# Nanobody mutations against an anti-sigma-factor antagonist from Thioalkalivibrio sulfidiphilus

Target sequence: MSQDAGFESEGDTLRLHGGLDLATVAGLWSSSQRLFESTQPPARVDVSAVDRVDSAGVALLVQWVGMARARGVALRVEGMSPAMGDLIALADLEPLLPVVDDQTARQRENP

Starting nanobody, numbered sequentially along the chain: QVQLVESGGGLVQPGRSLRLSCAASGYTFYLLFIAWYRQAPGKQRELVASILRKTLAEYADSVKGRFTISRDNGKNTVYLQMNSLKPEDTAVYYCNVLFSDYWGQGTQVTVSS

Predicted starting complex, target first:
């Protein structure tokens, strides 16, 4: 039986599932360090399959964004739940972890 | 590496206040999420309060309305203001940063007549 909390790598995308909270972030952090320390860290994190989130989980996302940025990669977080977006807004983290979707991309010319 | 120094504990009478400090050195990124815990004799360590970045605070039900967690602007120091202290608040108080197994040394708070 696989762990319900975890992630899978697919190309440049890290797909999370299960809980993203105080109970799980230490394991997720430990497991993900190699990916974010590599020469090609993930460019995307998909959180659409995350079913529980708290402020510790949001802190992990910010940590990953910072690690990617240190390597010149603008990590995008996709599939955010309303609860996750609320935590980000309440913590004033939009500058560090922008809540974006396809709407922002559609306002620009070809990338 | 992050080093944590708790301070501000002491012996006080019920109804009084104390202010605990958690001074950390190291990466400010590790200080994004900081929490206070406490452990009374014979009990498990329990979460008391947490702060994400500057302002997003969460509290255990037993301390809501009496305790306030806060952070200095731009400093690596987090505070726990403890008002209306009760004997059941007696414990060793620890602060912890996210993504580390390291615990601070703790500071003793004793509330008794």
């Amino acid at each position: 039986m696989s762990q319900d909390a975890g992630f899978e790598s697919e190309g440049d995308t890290l797909r999370l599932h299960g809980g993203l909270d105080l109970a799980t972030v230490a394991g997720l952090w430990s497991s993900s360090q190699r990916l974010f320390e590599s020469t090609q860290p993930p460019a995307r994190v998909d959180v659409s399959a995350v079913d529980r989130v708290d402020s510790a989980g949001v802190a992990l996302l910010v940590q990953w964004v910072g690690m990617a940025r240190a390597r010149g990669v603008a990590l995008r977080v996709e599939g955010m739940s309303p609860a996750m977006g609320d935590l980000i807004a309440l913590a004033d983290l939009e500058p560090l972890l922008p809540v974006v979707d396809d709407q922002t991309a559609r306002q620009r010319e070809n990338p | 590496q992050v080093q944590l120094v708790e301070s501000g504990g002491g012996l006080v009478q019920p109804g009084r206040s104390l202010r605990l400090s958690c001074a950390a050195s190291g990466y400010t990124f590790y200080l994004l999420f900081i929490a206070w815990y406490r452990q009374a004799p014979g009990k498990q360590r329990e979460l008391v309060a947490s702060i994400l970045r500057k302002t997003l605070a969460e509290y255990a039900d037993s301390v809501k309305g009496r305790f306030t967690i806060s952070r200095d602007n731009g400093k690596n120091t987090v505070y726990l203001q403890m008002n209306s202290l009760k004997p059941e608040d007696t414990a060793v108080y620890y602060c912890n940063v996210l993504f580390s197994d390291y615990w601070g040394q703790g500071t003793q708070v004793t509330v008794s007549s």

All structures and effects on binding described here were computed, not measured.

## Design 1: Phe33→Met and Thr55→Ser

Phe33→Met in CDR1 and Thr55→Ser in CDR2 left predicted affinity about level, so the starting nanobody remained the running best. The Phe33 ring had rested against target Leu22, Ser55 and Ala56, whereas the flexible methionine met only Ala59. Binder Ser55 lost threonine's faint contact with target Leu90. The nanobody shifted, giving up some CDR1 packing and gaining CDR2 contacts, which may have offset each other.

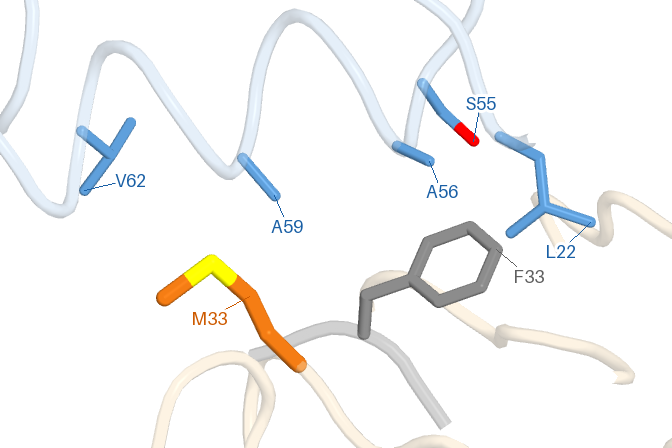
Phe33→Met near target Leu22, Ser55, Ala56 and Ala59, with the old side chain gray, the new one orange and target residues blue. Here and below, any dashes link polar atoms that lie close in one sampled model; the text follows the consensus of the predictions, so the two can differ.

## Design 2: Phe99→Tyr

Phe99→Tyr in CDR3 made little difference to the calculation and was not kept. Phenylalanine had packed against the target's helical residues Trp29, Ala59, Leu60 and Gln63. Tyrosine lost the Ala59 contact but hydrogen-bonded to the Leu60 backbone, apparently an even trade.

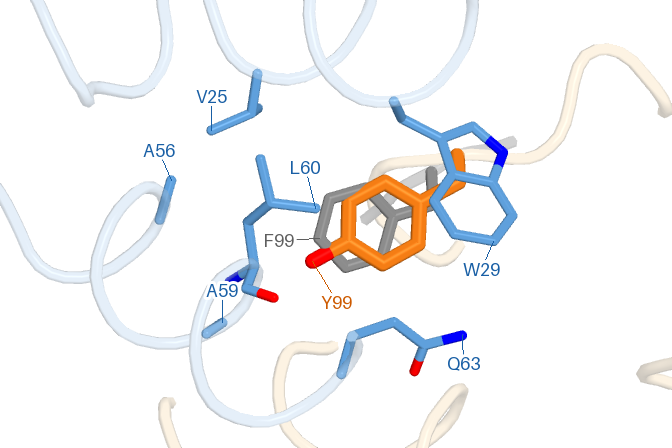
Phe99→Tyr beside target Trp29, Ala59, Leu60 and Gln63.

## Design 3: Phe29→Met and Arg53→Lys

With Phe29→Met in CDR1 and Arg53→Lys in CDR2, predicted affinity rose, and this became the running best. Both positions actually lost contacts. Met29 left target Val62 and Gln63, and Lys53 only grazed Ala91 and Asp92, where arginine had bonded to the Asp92 backbone and leaned on Leu93.

The pose shifted, however, and binder Glu58 added packing against target Leu22 and Asp54 and a hydrogen bond to the Ser55 backbone. This closer seating may explain the gain, though neither mutation can be credited alone.

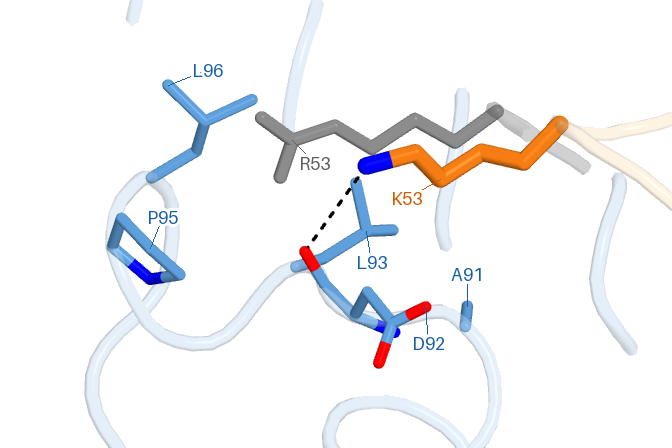
Arg53→Lys near target Ala91, Asp92 and Leu93.

## Design 4: Leu52→Gly and Glu58→Lys

The CDR2 pair Leu52→Gly and Glu58→Lys was strongly disfavored by the calculation. Glycine had no side chain to replace leucine's packing on target Ala91. Lysine lost glutamate's hydrogen bonds to target Ser55, and the nanobody adopted a different pose. A positive charge might seem a better neighbor for target Asp54, but Lys58 found no lasting contact.

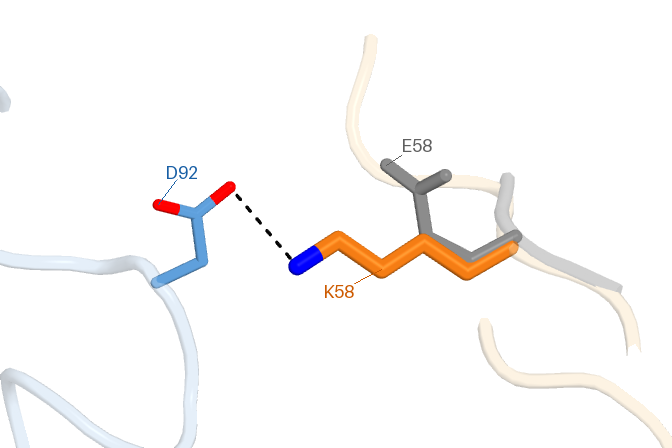
Glu58→Lys with target Asp92, the old binder laid onto the new pose.

## Design 5: Lys53→Phe, Leu56→Gln and Glu58→Asn

Predicted affinity fell sharply with Lys53→Phe, Leu56→Gln and Glu58→Asn, all in CDR2. No reliable pose emerged, so the new contacts could not be read. Binder Leu56 had covered target Ser55, Leu90 and Ala91, a largely nonpolar patch that probably suits glutamine poorly. The Glu58 carboxylate was also gone, leaving the cause unresolved.

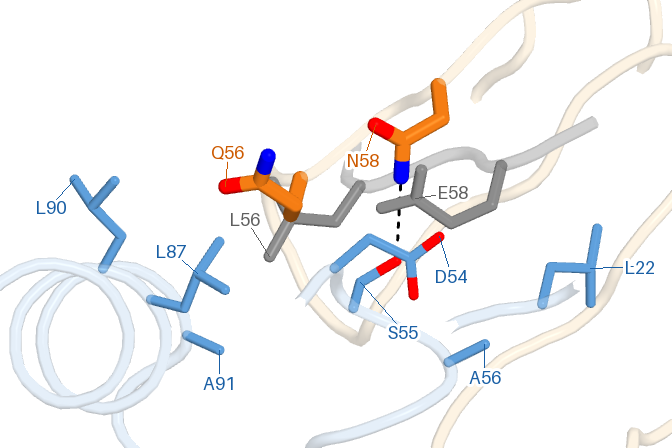
Glu58→Asn and Leu56→Gln near target Asp54, Ser55, Leu90 and Ala91.

## Design 6: Ala57→Thr and Phe99→Leu

Ala57→Thr in CDR2 and Phe99→Leu in CDR3 brought a large fall in predicted affinity. Binder position 57 had no stable contact before or after. Phe99 had spanned target Val25, Trp29, Ala59, Leu60 and Gln63, while leucine reached only Gln63. Losing the broad ring was the likelier cause, suggesting that hydrophobicity alone was not enough here.

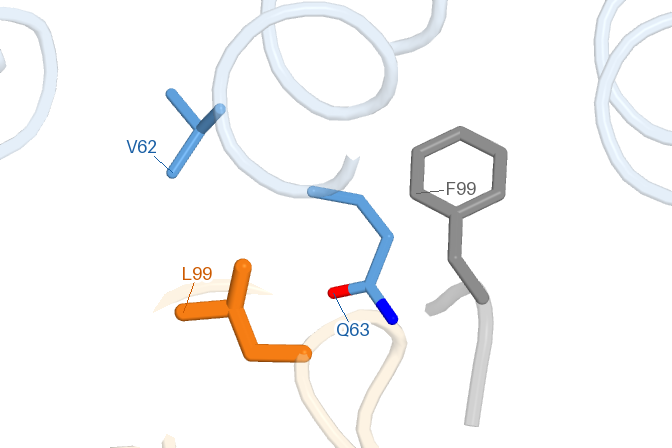
Phe99→Leu near target Val62 and Gln63, the old binder laid onto the new pose.

## Design 7: Glu58→Asn

On its own, Glu58→Asn in CDR2 was heavily disfavored by the calculation. The shorter, neutral asparagine merely brushed target Ser55, losing the hydrogen bonds to its side chain and backbone and the packing on Leu22 and Asp54. The pose shifted, and added CDR1 packing did not compensate. Glutamate's reach and ability to accept hydrogen bonds apparently outweighed any repulsion from target Asp54.

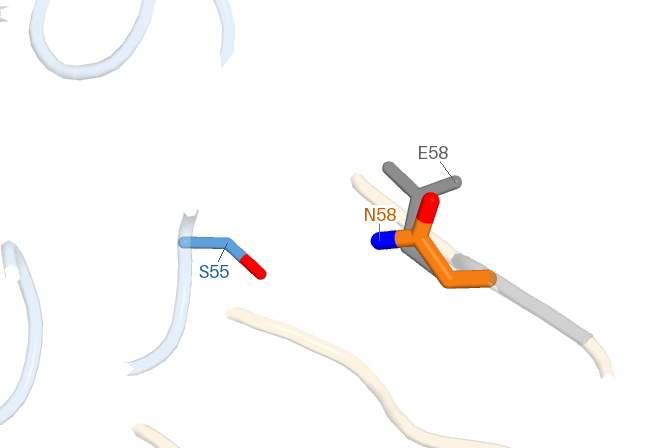
Glu58→Asn beside target Ser55, the old binder laid onto the new pose.

## Design 8: Lys53→Arg, Glu58→Arg and Leu98→Phe

Combining Lys53→Arg and Glu58→Arg in CDR2 with Leu98→Phe in CDR3 lowered predicted affinity. Arg53 bonded to the target's Asp92 backbone and packed on Leu93 and Leu96. Phe98 engaged target Val25, Ala59 and Leu60 where leucine had made only light contact, but binder Phe99 lost Val25 and Ala59 in the shifted pose. Arg58 made none of glutamate's hydrogen bonds, a loss that probably outweighed the new packing.

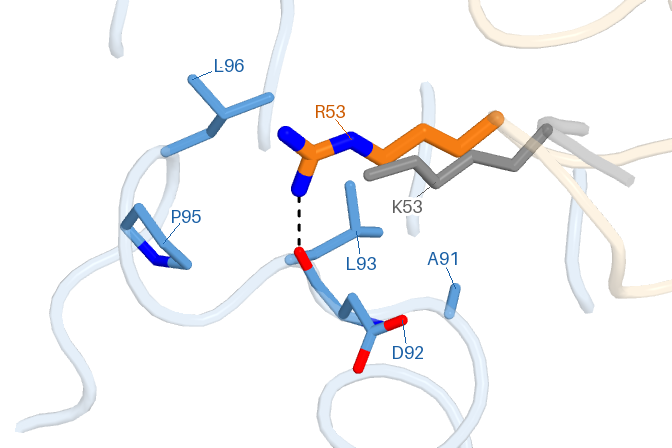
Lys53→Arg near target Asp92, Leu93 and Leu96.

## Design 9: Ser50→Asn, Leu56→Phe and Phe99→Tyr

The calculation disfavored Ser50→Asn and Leu56→Phe in CDR2 together with Phe99→Tyr in CDR3. Binder position 50 stayed marginal. Phe56 kept target Leu90 and Ala91 but exchanged Ser55 for Leu87, and Tyr99 retained only Trp29 and Gln63. As the pose shifted, binder Glu58 lost its extra packing and its bond to the target's Ser55 backbone. Bulkier CDR2 side chains may have unseated it.

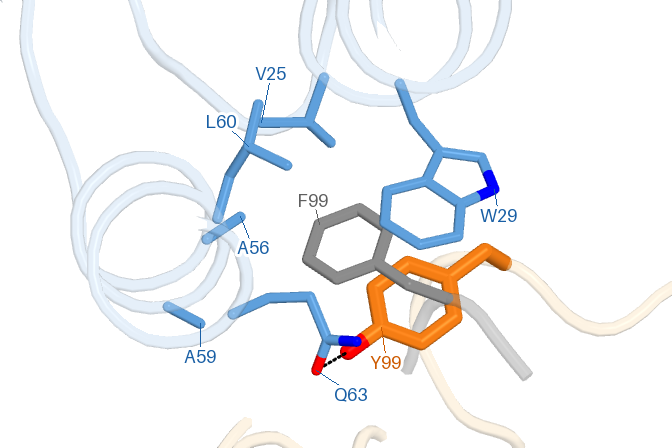
Phe99→Tyr among target Val25, Trp29, Leu60 and Gln63.

## Design 10: Leu32→Ile and Thr55→Asp

Leu32→Ile in CDR1 and Thr55→Asp in CDR2 raised predicted affinity, giving a new running best. Neither position touched the target consistently before or after. Elsewhere, binder Leu52 gained packing on target Ala59, Lys54 met Ala91, and the Phe99 backbone bonded to Gln63. An indirect effect on loop shape is plausible, but the contacts did not reveal a mechanism.

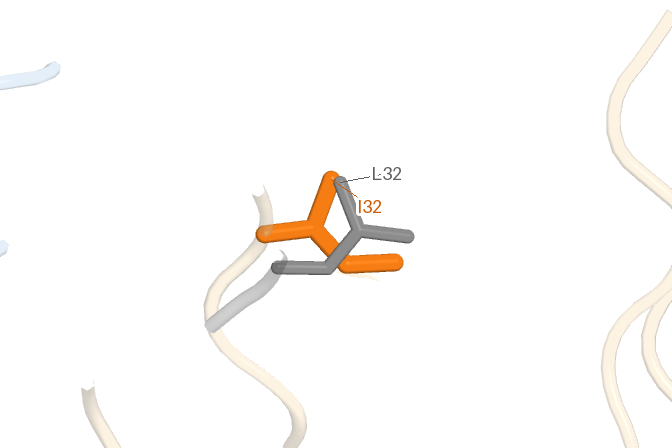
Leu32→Ile, with no target residue close enough to be drawn.

## Design 11: Met29→Thr

Predicted affinity was essentially unchanged by Met29→Thr in CDR1, and methionine stayed. Neither side chain engaged the target, which probably explains the tolerance. Among small changes elsewhere, binder Asp101 bonded to target Gln33 while approaching the like-charged Glu37, and binder Phe99 lost its backbone bond to Gln63.

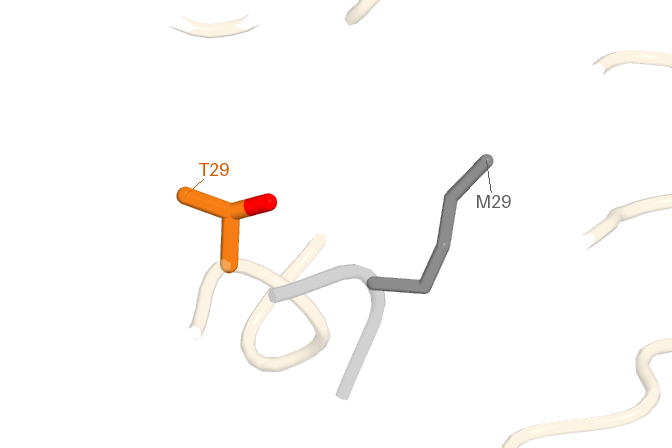
Met29→Thr, the old binder laid onto the new pose, with no target residue close enough to be drawn.

## Design 12: Lys54→Phe

Lys54→Phe in CDR2 was disfavored by the calculation. Lysine had lain against target Ala91 and Asp92, but the ring kept only Asp92, and neighboring binder Lys53 lost its hydrogen bond to that residue's backbone. This acidic loop position seemed better served by a flexible, positively charged partner.

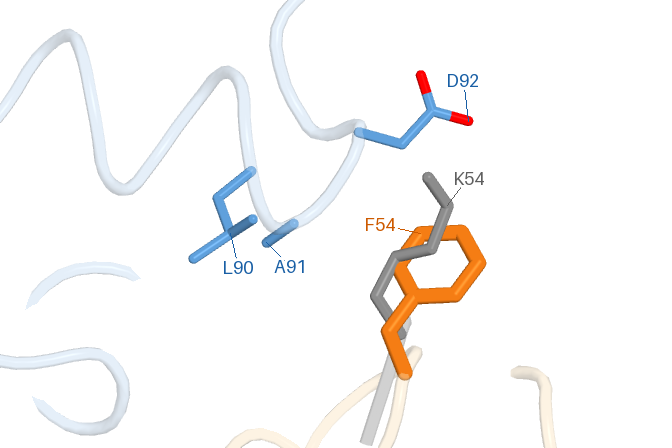
Lys54→Phe beside target Leu90, Ala91 and Asp92.

## Design 13: Leu52→Arg

With Leu52→Arg in CDR2, predicted affinity dropped steeply. Leucine had fitted against target Ser55 and Ala59. Arginine instead bonded to the Leu90 backbone in a different pose. A long, charged side chain probably could not settle into the space that leucine had filled.

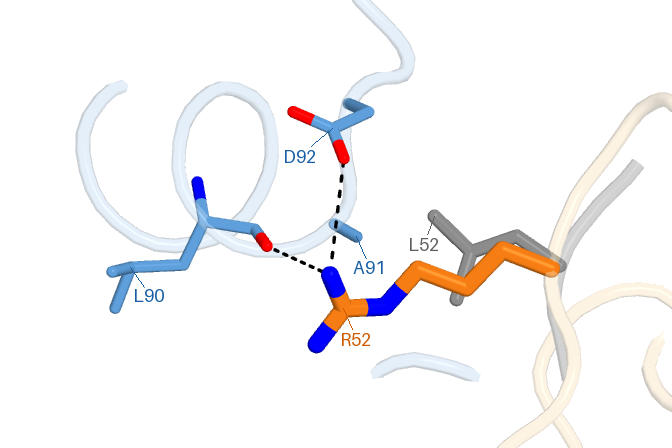
Leu52→Arg near target Leu90, Ala91 and Asp92, the old binder laid onto the new pose.

## Design 14: Tyr59→Ser

Tyr59→Ser in CDR2 was favored by the calculation and joined the running best. Both residues only skimmed target Leu22, and binder Lys53 even lost a salt bridge to target Asp92. The contacts did not explain this gain.

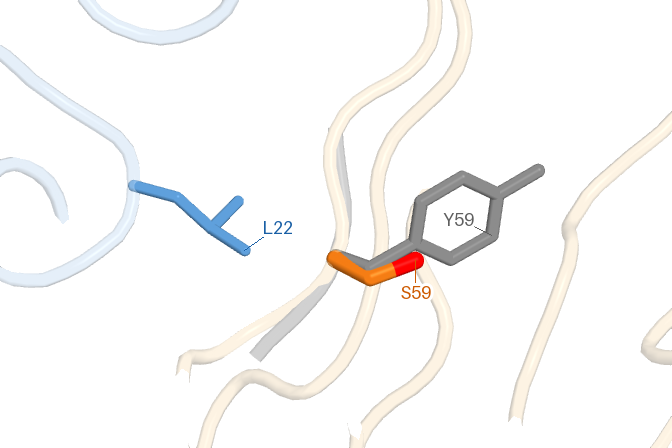
Tyr59→Ser near target Leu22.

## Design 15: Leu56→Tyr and Glu58→Met

Predicted affinity fell a long way after Leu56→Tyr and Glu58→Met in CDR2. Tyrosine gave up leucine's packing on target Ser55 and Leu90 and hardly met Ala91. Methionine has roughly glutamate's length but lacks its carboxylate, and it made no hydrogen bonds to target Ser55. Either loss could have driven the result.

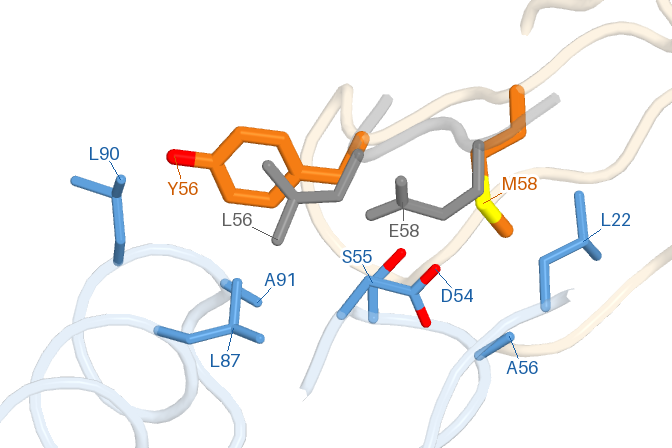
Glu58→Met and Leu56→Tyr near target Leu22, Ser55, Leu90 and Ala91.

## Design 16: Lys54→Arg, Ala57→Thr and Leu98→Asp

Lys54→Arg and Ala57→Thr in CDR2, with Leu98→Asp in CDR3, increased predicted affinity and formed the new running best. Arg54 preserved the packing on target Ala91 and Asp92, though not lysine's salt bridge. Thr57, like alanine, only grazed target Ser55. Asp98 replaced a faint contact with target Ala59 by a backbone hydrogen bond to Gln63, while binder Leu52 gained Ala91 and Leu93.

No single mutation could be credited. Threonine's acceptance here did strengthen the inference that Phe99→Leu caused the fall in Design 6.

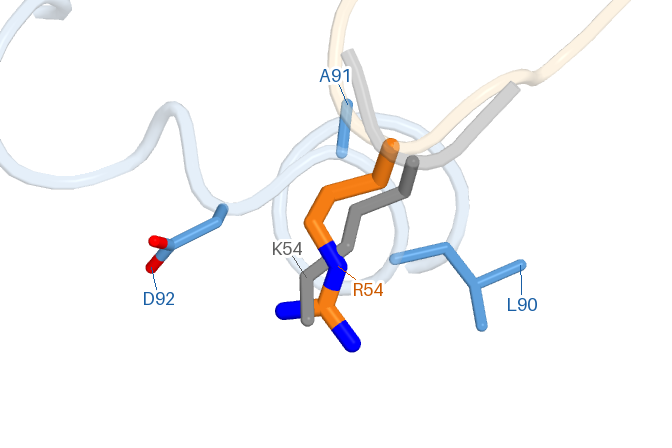
Lys54→Arg beside target Leu90, Ala91 and Asp92.

## Design 17: Phe33→Trp

The calculation was indifferent to Phe33→Trp in CDR1, so phenylalanine was retained. Both rings lay on target Ala56 and Ala59. These small helical residues apparently left room for tryptophan without offering it any new partner.

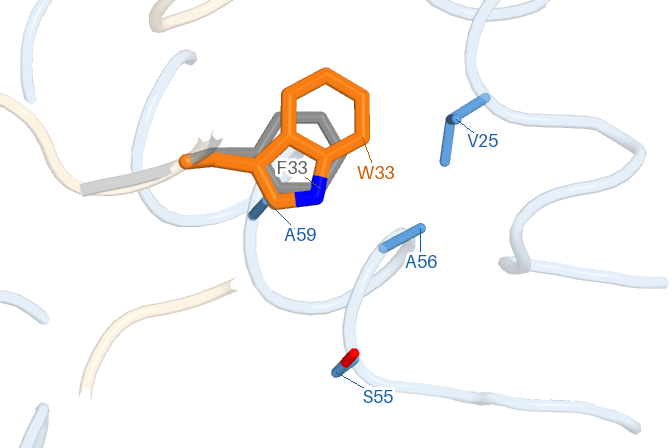
Phe33→Trp beside target Ala56 and Ala59.

## Design 18: Arg54→Lys, Ser59→Tyr and Asp98→Asn

Arg54→Lys and Ser59→Tyr in CDR2, with Asp98→Asn in CDR3, held predicted affinity roughly steady and were not carried forward. Lys54 kept target Ala91 and Asp92 and added Leu90, while Tyr59 stayed at the edge of Leu22. Asn98 preserved the bond to target Gln63, which used the binder's backbone and so needed no charged side chain. Serine's earlier advantage at position 59 may have depended on context or been masked here.

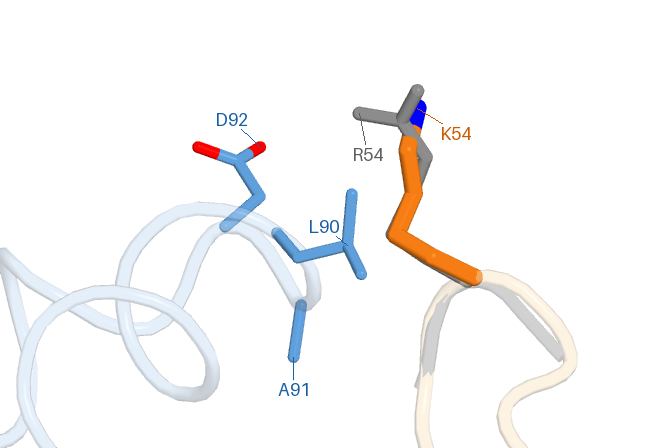
Arg54→Lys near target Leu90, Ala91 and Asp92.

## The final design

Design 16 was the best overall, with a confidently modelled interface and predicted affinity far above the start. It carried Phe29→Met, Leu32→Ile, Arg53→Lys, Lys54→Arg, Thr55→Asp, Ala57→Thr, Tyr59→Ser and Leu98→Asp.

Final sequence: QVQLVESGGGLVQPGRSLRLSCAASGYTMYLIFIAWYRQAPGKQRELVASILKRDLTESADSVKGRFTISRDNGKNTVYLQMNSLKPEDTAVYYCNVDFSDYWGQGTQVTVSS

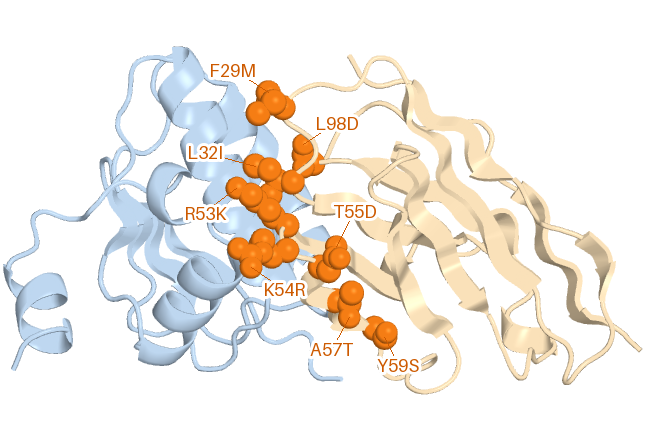
The final complex, with the target pale blue, the binder pale orange and side chains that differ from the start as orange spheres.

## What this target wants from a binder

The predictions favor glutamate at binder position 58, hydrogen-bonding to the side chain and backbone of target Ser55. They also favor leucines at binder positions 52 and 56, covering the largely nonpolar surface of target Val58, Ala59, Leu90, Ala91 and Leu93, although position 56 was never changed alone. An aromatic ring at binder position 99 suits the patch around target Trp29, Leu60 and Gln63.

Around this core, the calculation favors lysine or arginine at binder positions 53 and 54, beside target Asp92. In the final model, Lys53 formed both a salt bridge and a backbone hydrogen bond with that residue. Binder position 33 accepts either phenylalanine or tryptophan over target Ala56 and Ala59, and position 98 need not be hydrophobic.

The predictions argue against replacing Glu58, even to relieve its closeness to target Asp54, and against arginine at binder position 52, phenylalanine at 54 and probably leucine at 99. The favored designs kept the core side chains and changed the residues around them.